A nanobody against a Halostella copper-binding protein

Let's begin with a lysine, the only positively charged side chain in a patch of loops that also holds two glutamates, an isoleucine and a proline. The patch belongs to our target, a plastocyanin/azurin family copper-binding protein from Halostella.

Here is the target: MPRRRAFLSAAVVGVTGFSGCTGLLGTGDSSEPDGNVVELTGTNEFNPDEMTVQTGTTVTWEWTSPNHNIVVDSQPDDADWDGHEQIESSGHTYEHTFTVAGQYDYYCKPHQSTGMTGTIHVEEGEEEQEE

And here is our starting nanobody: QVQLQESGGGLVQAGGSLRLSCAASRSDVIIYFANWYRQPPGMQRELVATINDDDRASYADSVKGRFTISRDRARNTVYLQMNSLKPEDTGVYYCNADLLDLDSRLFYDYWGQGTQVTVSS

Folding the sequences together gives this model.
């Protein structure tokens, strides 16, 4: 996952220079700032296919291959996650912030029969410390 | 107003073969996923075969090795080749497909009206 090529988008270039190339963004790269990313891969997988986050966390899905979507299979009764049912191509991103604790199971409809499934476990927040 | 059309059903003796076809009637949608279901007399509809967008197929255990699902993309048509037919294969066979509209990038789920397959012993 090198900065890749990608350089880029996040473009926080603003203050500057993200591309992974400058040391300035090193401040505060400790734990979670960007660890909540699920890739939709060219081998037709969600990667990681299982993730645990706390309430209030935003998870980002990144398409690195075409012909994927996100369909919710099950979620806590009080939750209202709609997934992202439009088919997208490589380069698309989608975010959702989970506010209800519980287990969220989802799948990619084009690849459901080959096992393209994922799970988010949302726990009551006990991090996000130190405010 | 049905956008999927099945054909190829009929009466056949045990051990025989039939080929079912399912065609989308509009050229501005693409068959993305397709399934064949069947409803035996007096029973609930059951899944028989599935083909996904990269032509990988899966089958119910009762038909593995005898049935083959395939797709002709140029004709926007899905087939079910049924070999070594048995009386328990008798039923109404339904095509079900997700059609992808390239403009909206959403799937539309359609069912055909069904075609009768009768296997006599």
């Amino acid at each position: 996952m090198p900065r890749r090529r990608a350089f880029l988008s996040a473009a926080v270039v603003g203050v500057t220079g993200f591309s992974g190339c400058t040391g300035l963004l090193g401040t505060g790269d400790s734990s979670e700032p960007d660890g909540n990313v699920v890739e939709l891969t060219g081998t037709n997988e969600f990667n990681p296919d299982e993730m645990t986050v706390q309430t209030g966390t935003t998870v980002t899905w990144e398409w690195t291959s075409p012909n994927h979507n996100i369909v919710v299979d099950s979620q806590p009764d009080d939750a209202d996650w709609d997934g992202h049912e439009q088919i997208e191509s490589s380069g698309h991103t989608y975010e959702h912030t989970f506010t209800v604790a519980g287990q969220y199971d989802y799948y990619c409809k084009p690849h459901q029969s080959t096992g393209m499934t994922g799970t988010i476990h949302v726990e009551e927040g006990e991090e996000e410390q130190e405010e | 107003q049905v956008q999927l059309q099945e054909s190829g059903g009929g009466l056949v003796q045990a051990g025989g073969s039939l080929r079912l076809s399912c065609a989308a009637s509009r050229s501005d949608v693409i068959i993305y996923f397709a399934n064949w279901y069947r409803q035996p007399p007096g029973m609930q509809r059951e899944l028989v075969a599935t083909i996904n967008d990269d032509d990988r197929a899966s089958y119910a255990d009762s038909v593995k090795g005898r049935f083959t699902i395939s797709r002709d993309r140029a004709r926007n048509t899905v087939y079910l080749q049924m070999n070594s037919l048995k009386p328990e294969d008798t039923g109404v066979y339904y095509c079900n497909a997700d059609l992808l509209d390239l403009d909206s990038r959403l799937f539309y789920d359609y069912w055909g009206q069904g075609t009768q397959v009768t296997v006599s012993s």

Numbering runs sequentially along each chain, with no antibody scheme, and substitutions are always in the nanobody. None of these structures or outcomes has been measured in an experiment; all are a model's predictions.

1. Predicted affinity after Leu100Ser, Leu106Asp and Phe107Glu stands below that of the starting design. Three hydrophobic side chains in CDR3, the third binding loop, become polar or acidic. Neither design can be placed reliably on the target, so contacts cannot tell us why.

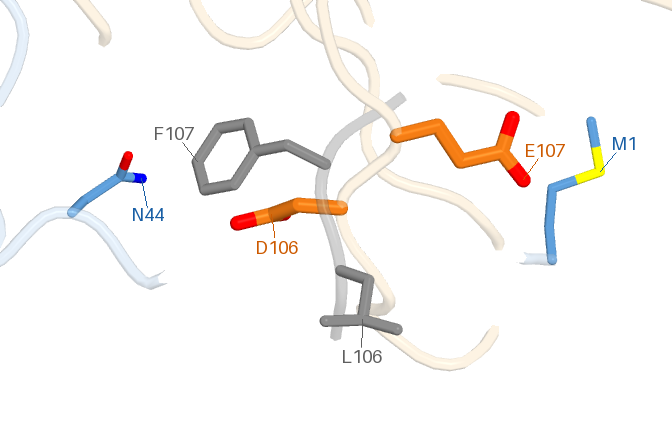
Phe107Glu and Leu106Asp near target Met1 and Asn44, with the old binder laid onto the new pose, old side chains gray, new ones orange and target residues blue. These views use one predicted model apiece and draw its polar contacts as dashes; the discussion ignores those that don't recur across predictions.

2. With Phe33Gln in CDR1 and Asp98Glu and Arg105Gly in CDR3, the complex is expected to form less readily. Again, we have no trustworthy placement to interpret.

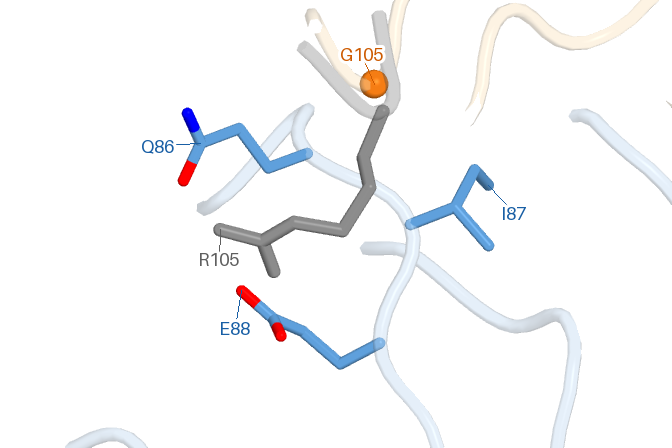
Arg105Gly with target Gln86, Ile87 and Glu88.

3. In the model, the variant with just Asp98Glu and Arg105Gly binds less favorably than the starting design. The placement stays uncertain, but this pair is costly even with Phe33 intact.

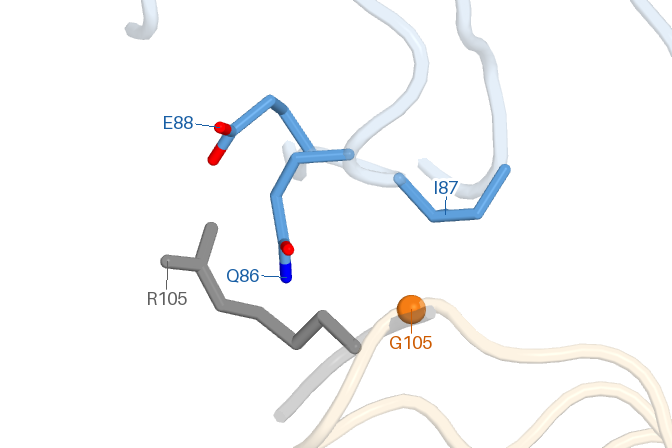
Arg105Gly beside target Gln86, Ile87 and Glu88.

4. Tyr32Trp and Phe33Asp, both in CDR1, make predicted binding stronger, and this variant becomes the current lead. Now we have a credible pose: Trp32 rests against target Pro110, and Asp33 forms a salt bridge with target Lys109. A broad aromatic face suits a proline ring, and a carboxylate complements lysine, though we cannot divide the credit.

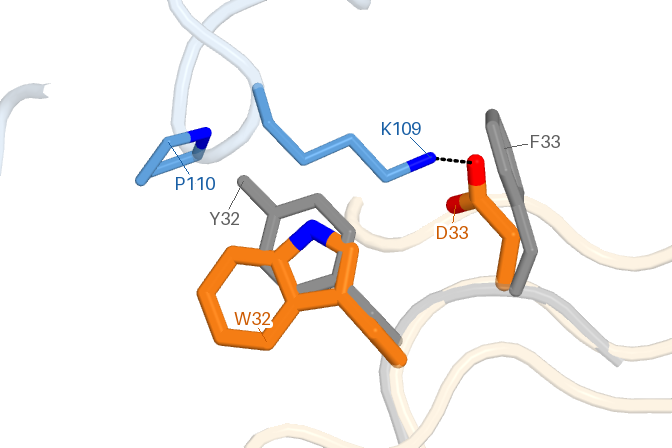
Tyr32Trp and Phe33Asp with target Lys109 and Pro110, the old binder laid onto the new pose.

5. Under Asp33Phe, Arg56Gly and Ser104Thr, modelled target engagement is reduced relative to the current lead. The pose shifts, position 33 loses its salt bridge, and position 56 in CDR2 loses a hydrogen bond to the backbone of target Ser113. Position 104 keeps its backbone hydrogen bond to target Gln86. The lost polar contacts are a plausible cause.

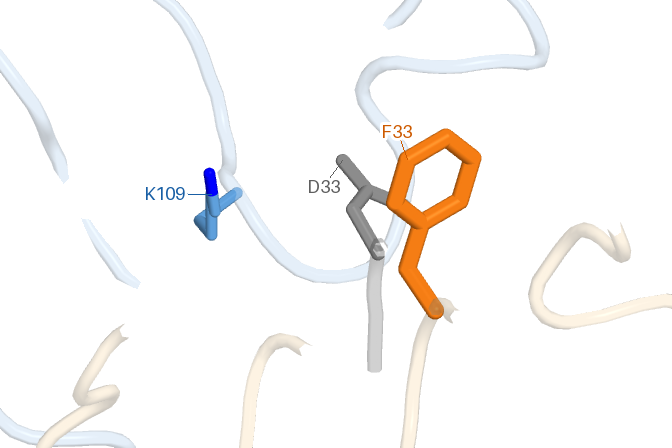
Asp33Phe with target Lys109.

6. Computed affinity after Ser104Leu stands above that of the current lead, so we carry it forward. Both residues bond to target Gln86 through their own backbone, which leaves the gain unexplained by contacts. Perhaps leucine favors a useful CDR3 shape.

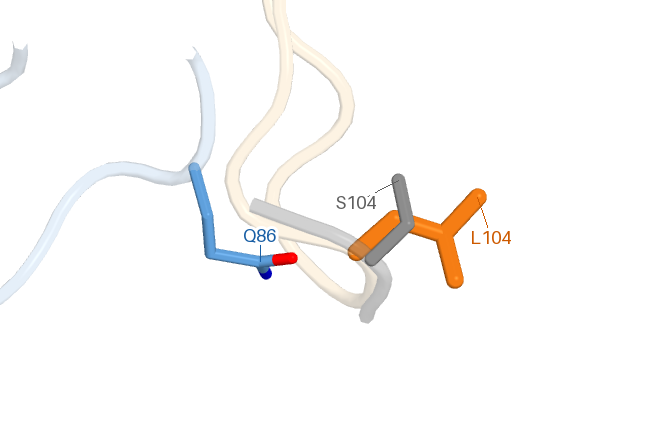
Ser104Leu with target Gln86.

7. If the binder undergoes Arg56Ser and Leu104Ser, the complex is predicted to form less readily. Position 56 lets go of target Ser113, while the backbone bond to target Gln86 survives. Because we are also undoing the previous gain, we cannot assume that the arginine matters.

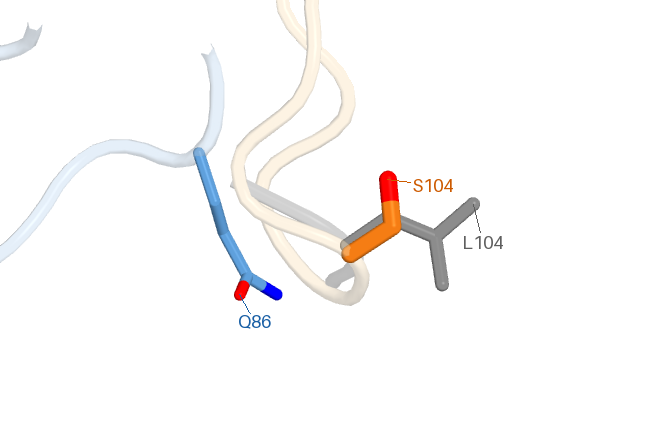
Leu104Ser with target Gln86.

8. In the model, the Asp33Pro and Leu106Ser variant binds far less favorably than the current lead, and no dependable pose remains. Proline cannot replace the charge pairing with target Lys109, and serine offers little of the surface that Leu106 lays against target Glu85 and Gln86. Either loss could be responsible.

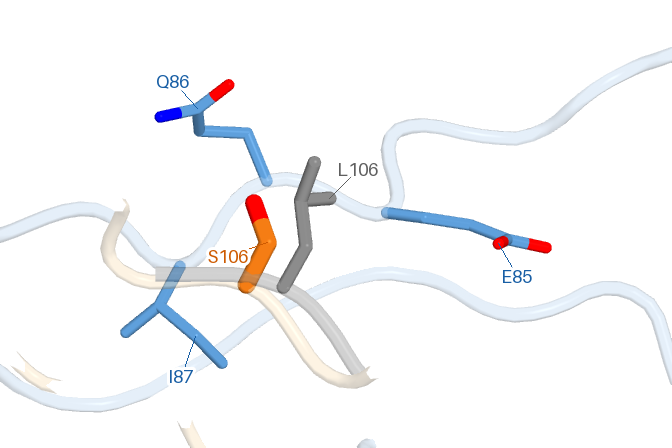
Leu106Ser with target Glu85, Gln86 and Ile87.

9. Asp33Gly and Arg105Lys make predicted binding much weaker. Consider how much Arg105 does: it nestles against target Gln86 and Ile87, hydrogen-bonds to that isoleucine's backbone, and forms a salt bridge with target Glu88. Lysine has the same charge, yet manages only backbone bonds to Gln86 and Ile87, so arginine's longer, flatter side chain may matter. But Gly33 also gives up target Lys109, the pose moves, and binder Leu106 leaves target Glu85.

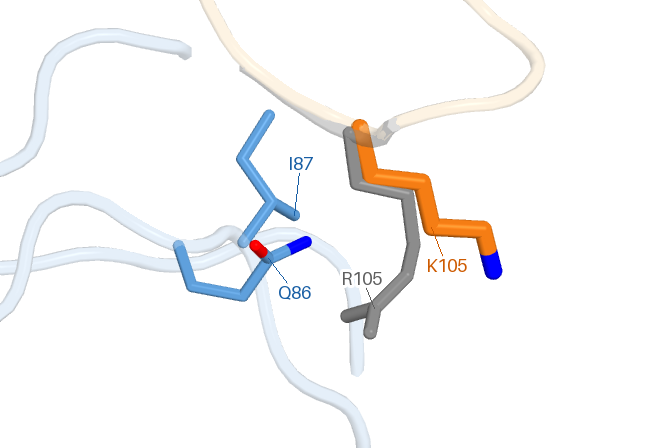
Arg105Lys with target Gln86 and Ile87, the old binder laid onto the new pose.

10. The computed effect of Leu100Tyr is reduced engagement relative to the current lead. In CDR3, leucine only grazes target Ile87, whereas tyrosine sits against it. The contacts do not explain the loss, and they remind us that touching more of the target need not help.

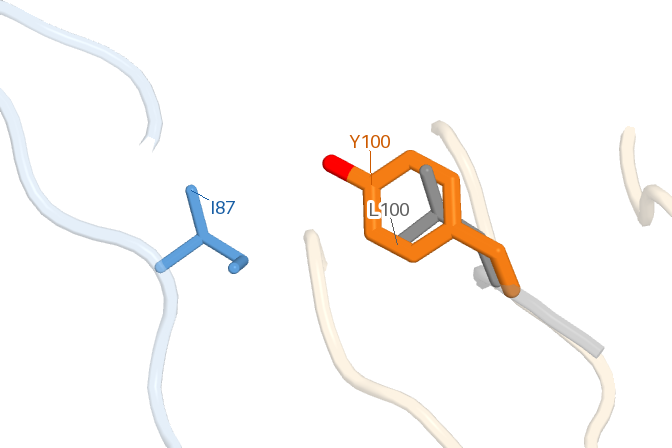
Leu100Tyr with target Ile87.

11. Predicted affinity after Asp54His and Phe107Thr stands far below that of the current lead, and the placement becomes unreliable. Asp54 merely brushes target Ser113, but Phe107 lies across target Ile87, Lys109 and Pro110. A small threonine probably cannot cover that surface, although the histidine may share the blame.

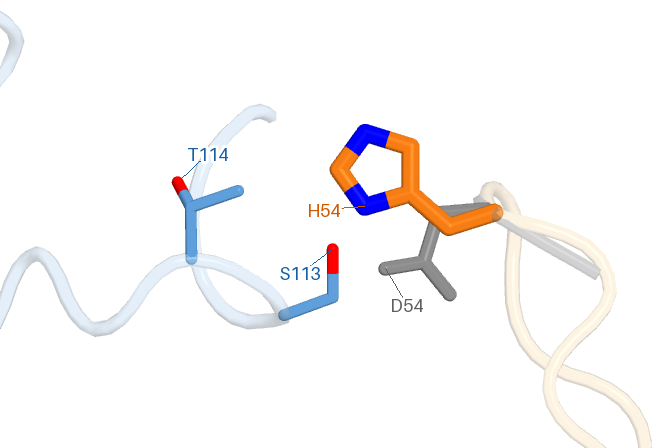
Asp54His with target Ser113 and Thr114, the variant laid onto the earlier design's pose.

12. With Arg105Asn and Leu106Tyr, the complex is expected to form far less readily. Asn105 makes backbone bonds to target Gln86 and Ile87, but lacks arginine's packing and its bridge to target Glu88. Tyr106 only skims target Glu85, Gln86 and Ile87, where leucine sits firmly against the first two.

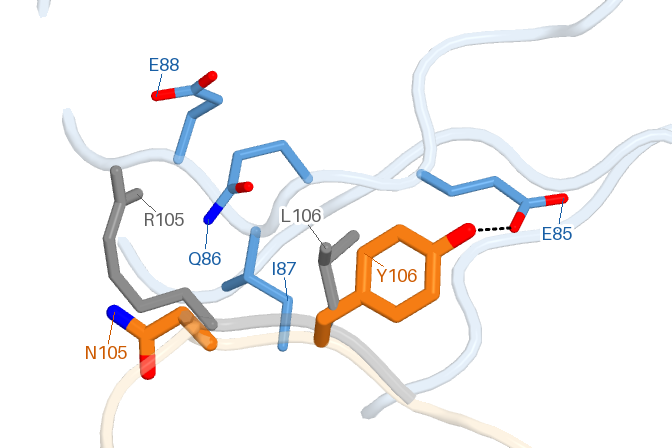
Arg105Asn and Leu106Tyr with target Glu85, Gln86, Ile87 and Glu88.

13. In the model, the variant with Leu106Tyr alone binds about as favorably as the current lead, which we keep. Tyrosine covers target Glu85 and Gln86 as leucine does, pointing to Arg105Asn as the likelier culprit a moment ago. Notice, though, that Arg105 here trades its packing on Gln86 for a backbone bond and loses its bridge to target Glu88. That bridge alone seems insufficient to explain arginine's value.

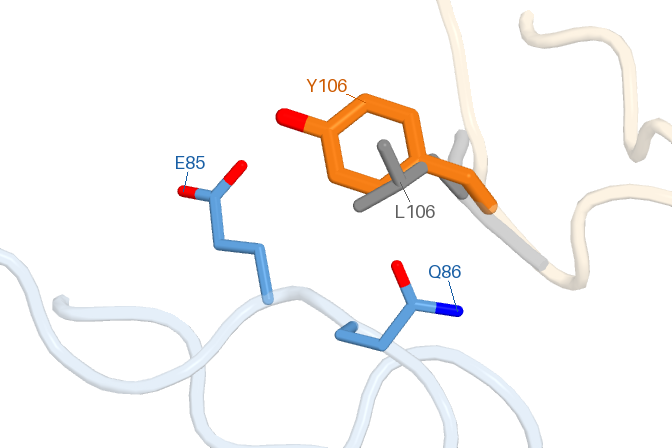
Leu106Tyr with target Glu85 and Gln86.

14. Trp32Ile, Asp54Thr and Arg105Gln make predicted binding much weaker, leaving no reliable pose. We remove the ring against target Pro110, alter a light touch on target Ser113, and take the arginine from target Gln86, Ile87 and Glu88. These costs cannot be separated.

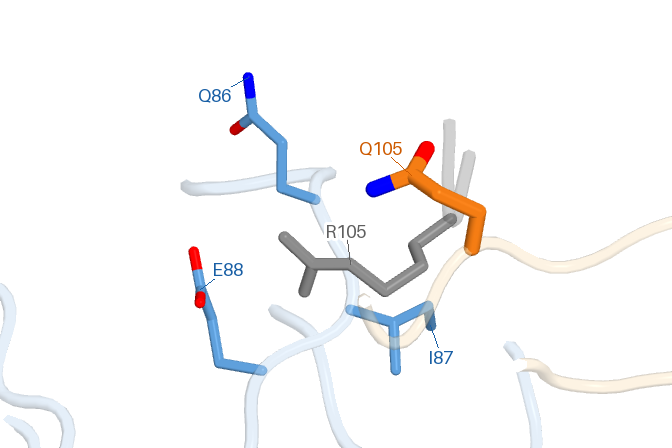
Arg105Gln with target Gln86, Ile87 and Glu88.

15. Under Asp54Glu, Arg56Ser and Asp109Asn, modelled engagement improves, and all three pass into the current lead. Where Asp54 grazes target Ser113, Glu54 settles against target Thr114, perhaps thanks to its extra methylene. Ser56 gives up the bond to target Ser113, so that bond is dispensable here. Binder position 109 has no lasting contact before or after, and no single substitution can claim the gain.

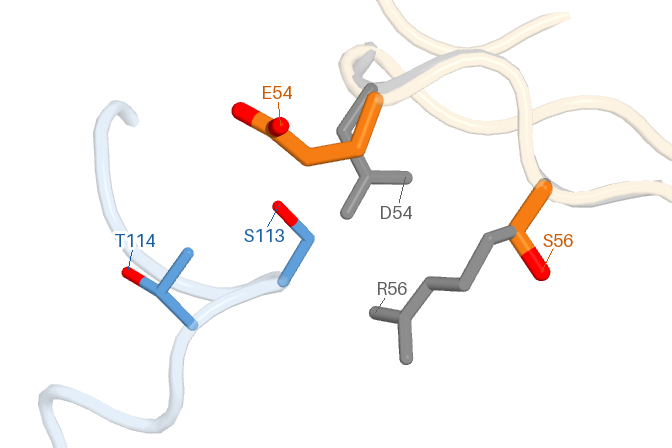
Asp54Glu and Arg56Ser with target Ser113 and Thr114.

16. Computed affinity after Leu99Val and Asp103Ser stands about level with that of the current lead, so neither is adopted. These CDR3 positions make no persistent target contact in either form, which may explain their tolerance.

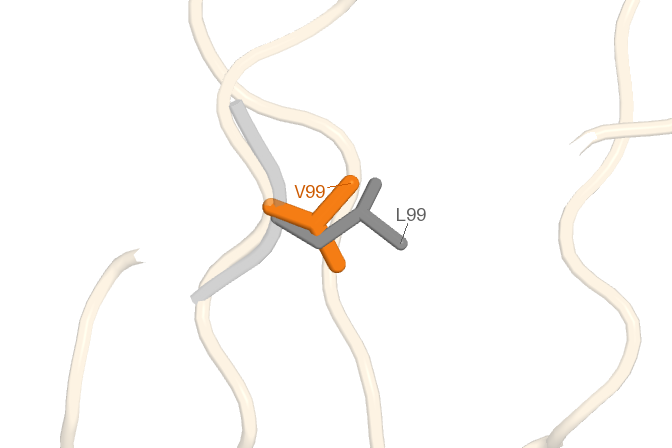
Leu99Val, the old binder laid onto the new pose, with no target residue close enough to draw.

17. If the binder undergoes Ala57Thr, the complex is predicted to form about as readily, and the current lead stays. Neither side chain at this CDR2 position engages the target steadily.

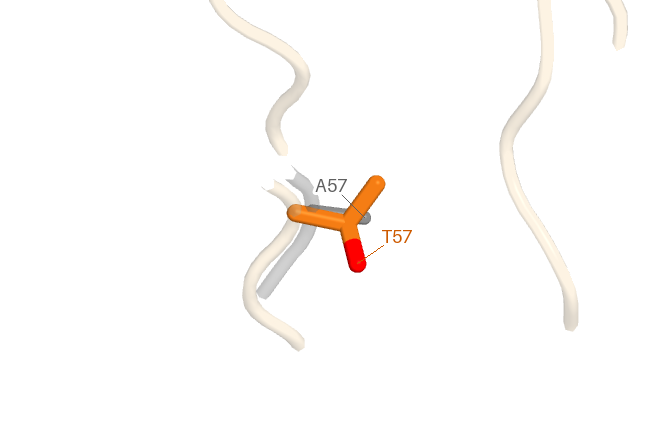
Ala57Thr, with no target residue close enough to draw.

Our best design, then, is variant 15, carrying Tyr32Trp, Phe33Asp, Asp54Glu, Arg56Ser, Ser104Leu and Asp109Asn. It is predicted to bind far better than the start, with a confidently modelled interface.

Here is its sequence: QVQLQESGGGLVQAGGSLRLSCAASRSDVIIWDANWYRQPPGMQRELVATINDEDSASYADSVKGRFTISRDRARNTVYLQMNSLKPEDTGVYYCNADLLDLDLRLFYNYWGQGTQVTVSS

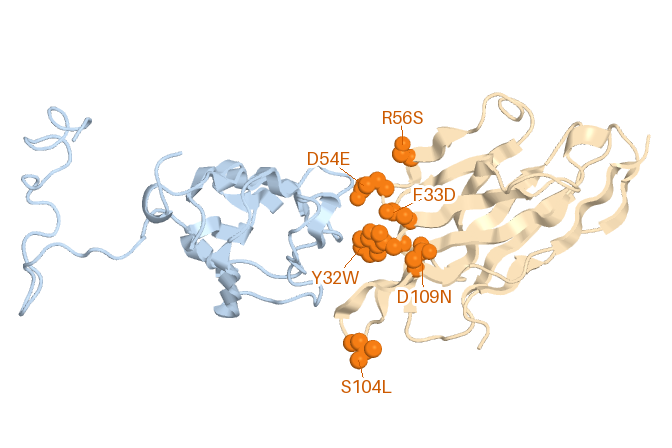
The whole final complex, target pale blue and binder pale orange, with side chains that differ from the start as orange spheres.

So what does this target want? Return to its Lys109. The predictions favor meeting it with carboxylates, binder Asp33 and Asp98, and flanking it with aromatic rings: Trp32 on target Pro110, and Phe107 spanning target Ile87, Lys109 and Pro110. Along the target's Glu85 to Glu88 stretch, they favor arginine at binder position 105, a bulky leucine or tyrosine at 106, and leucine over serine at 104. In CDR2, the favored design has Asp53 hydrogen-bonding to target Ser113 and Glu54 resting on target Thr114.

The predictions argue against tyrosine at binder position 100, and against replacing Asp33, Arg105 or Phe107, even with lysine for the arginine. Keep in mind, though, that the evidence for those three comes from substitutions made in combination.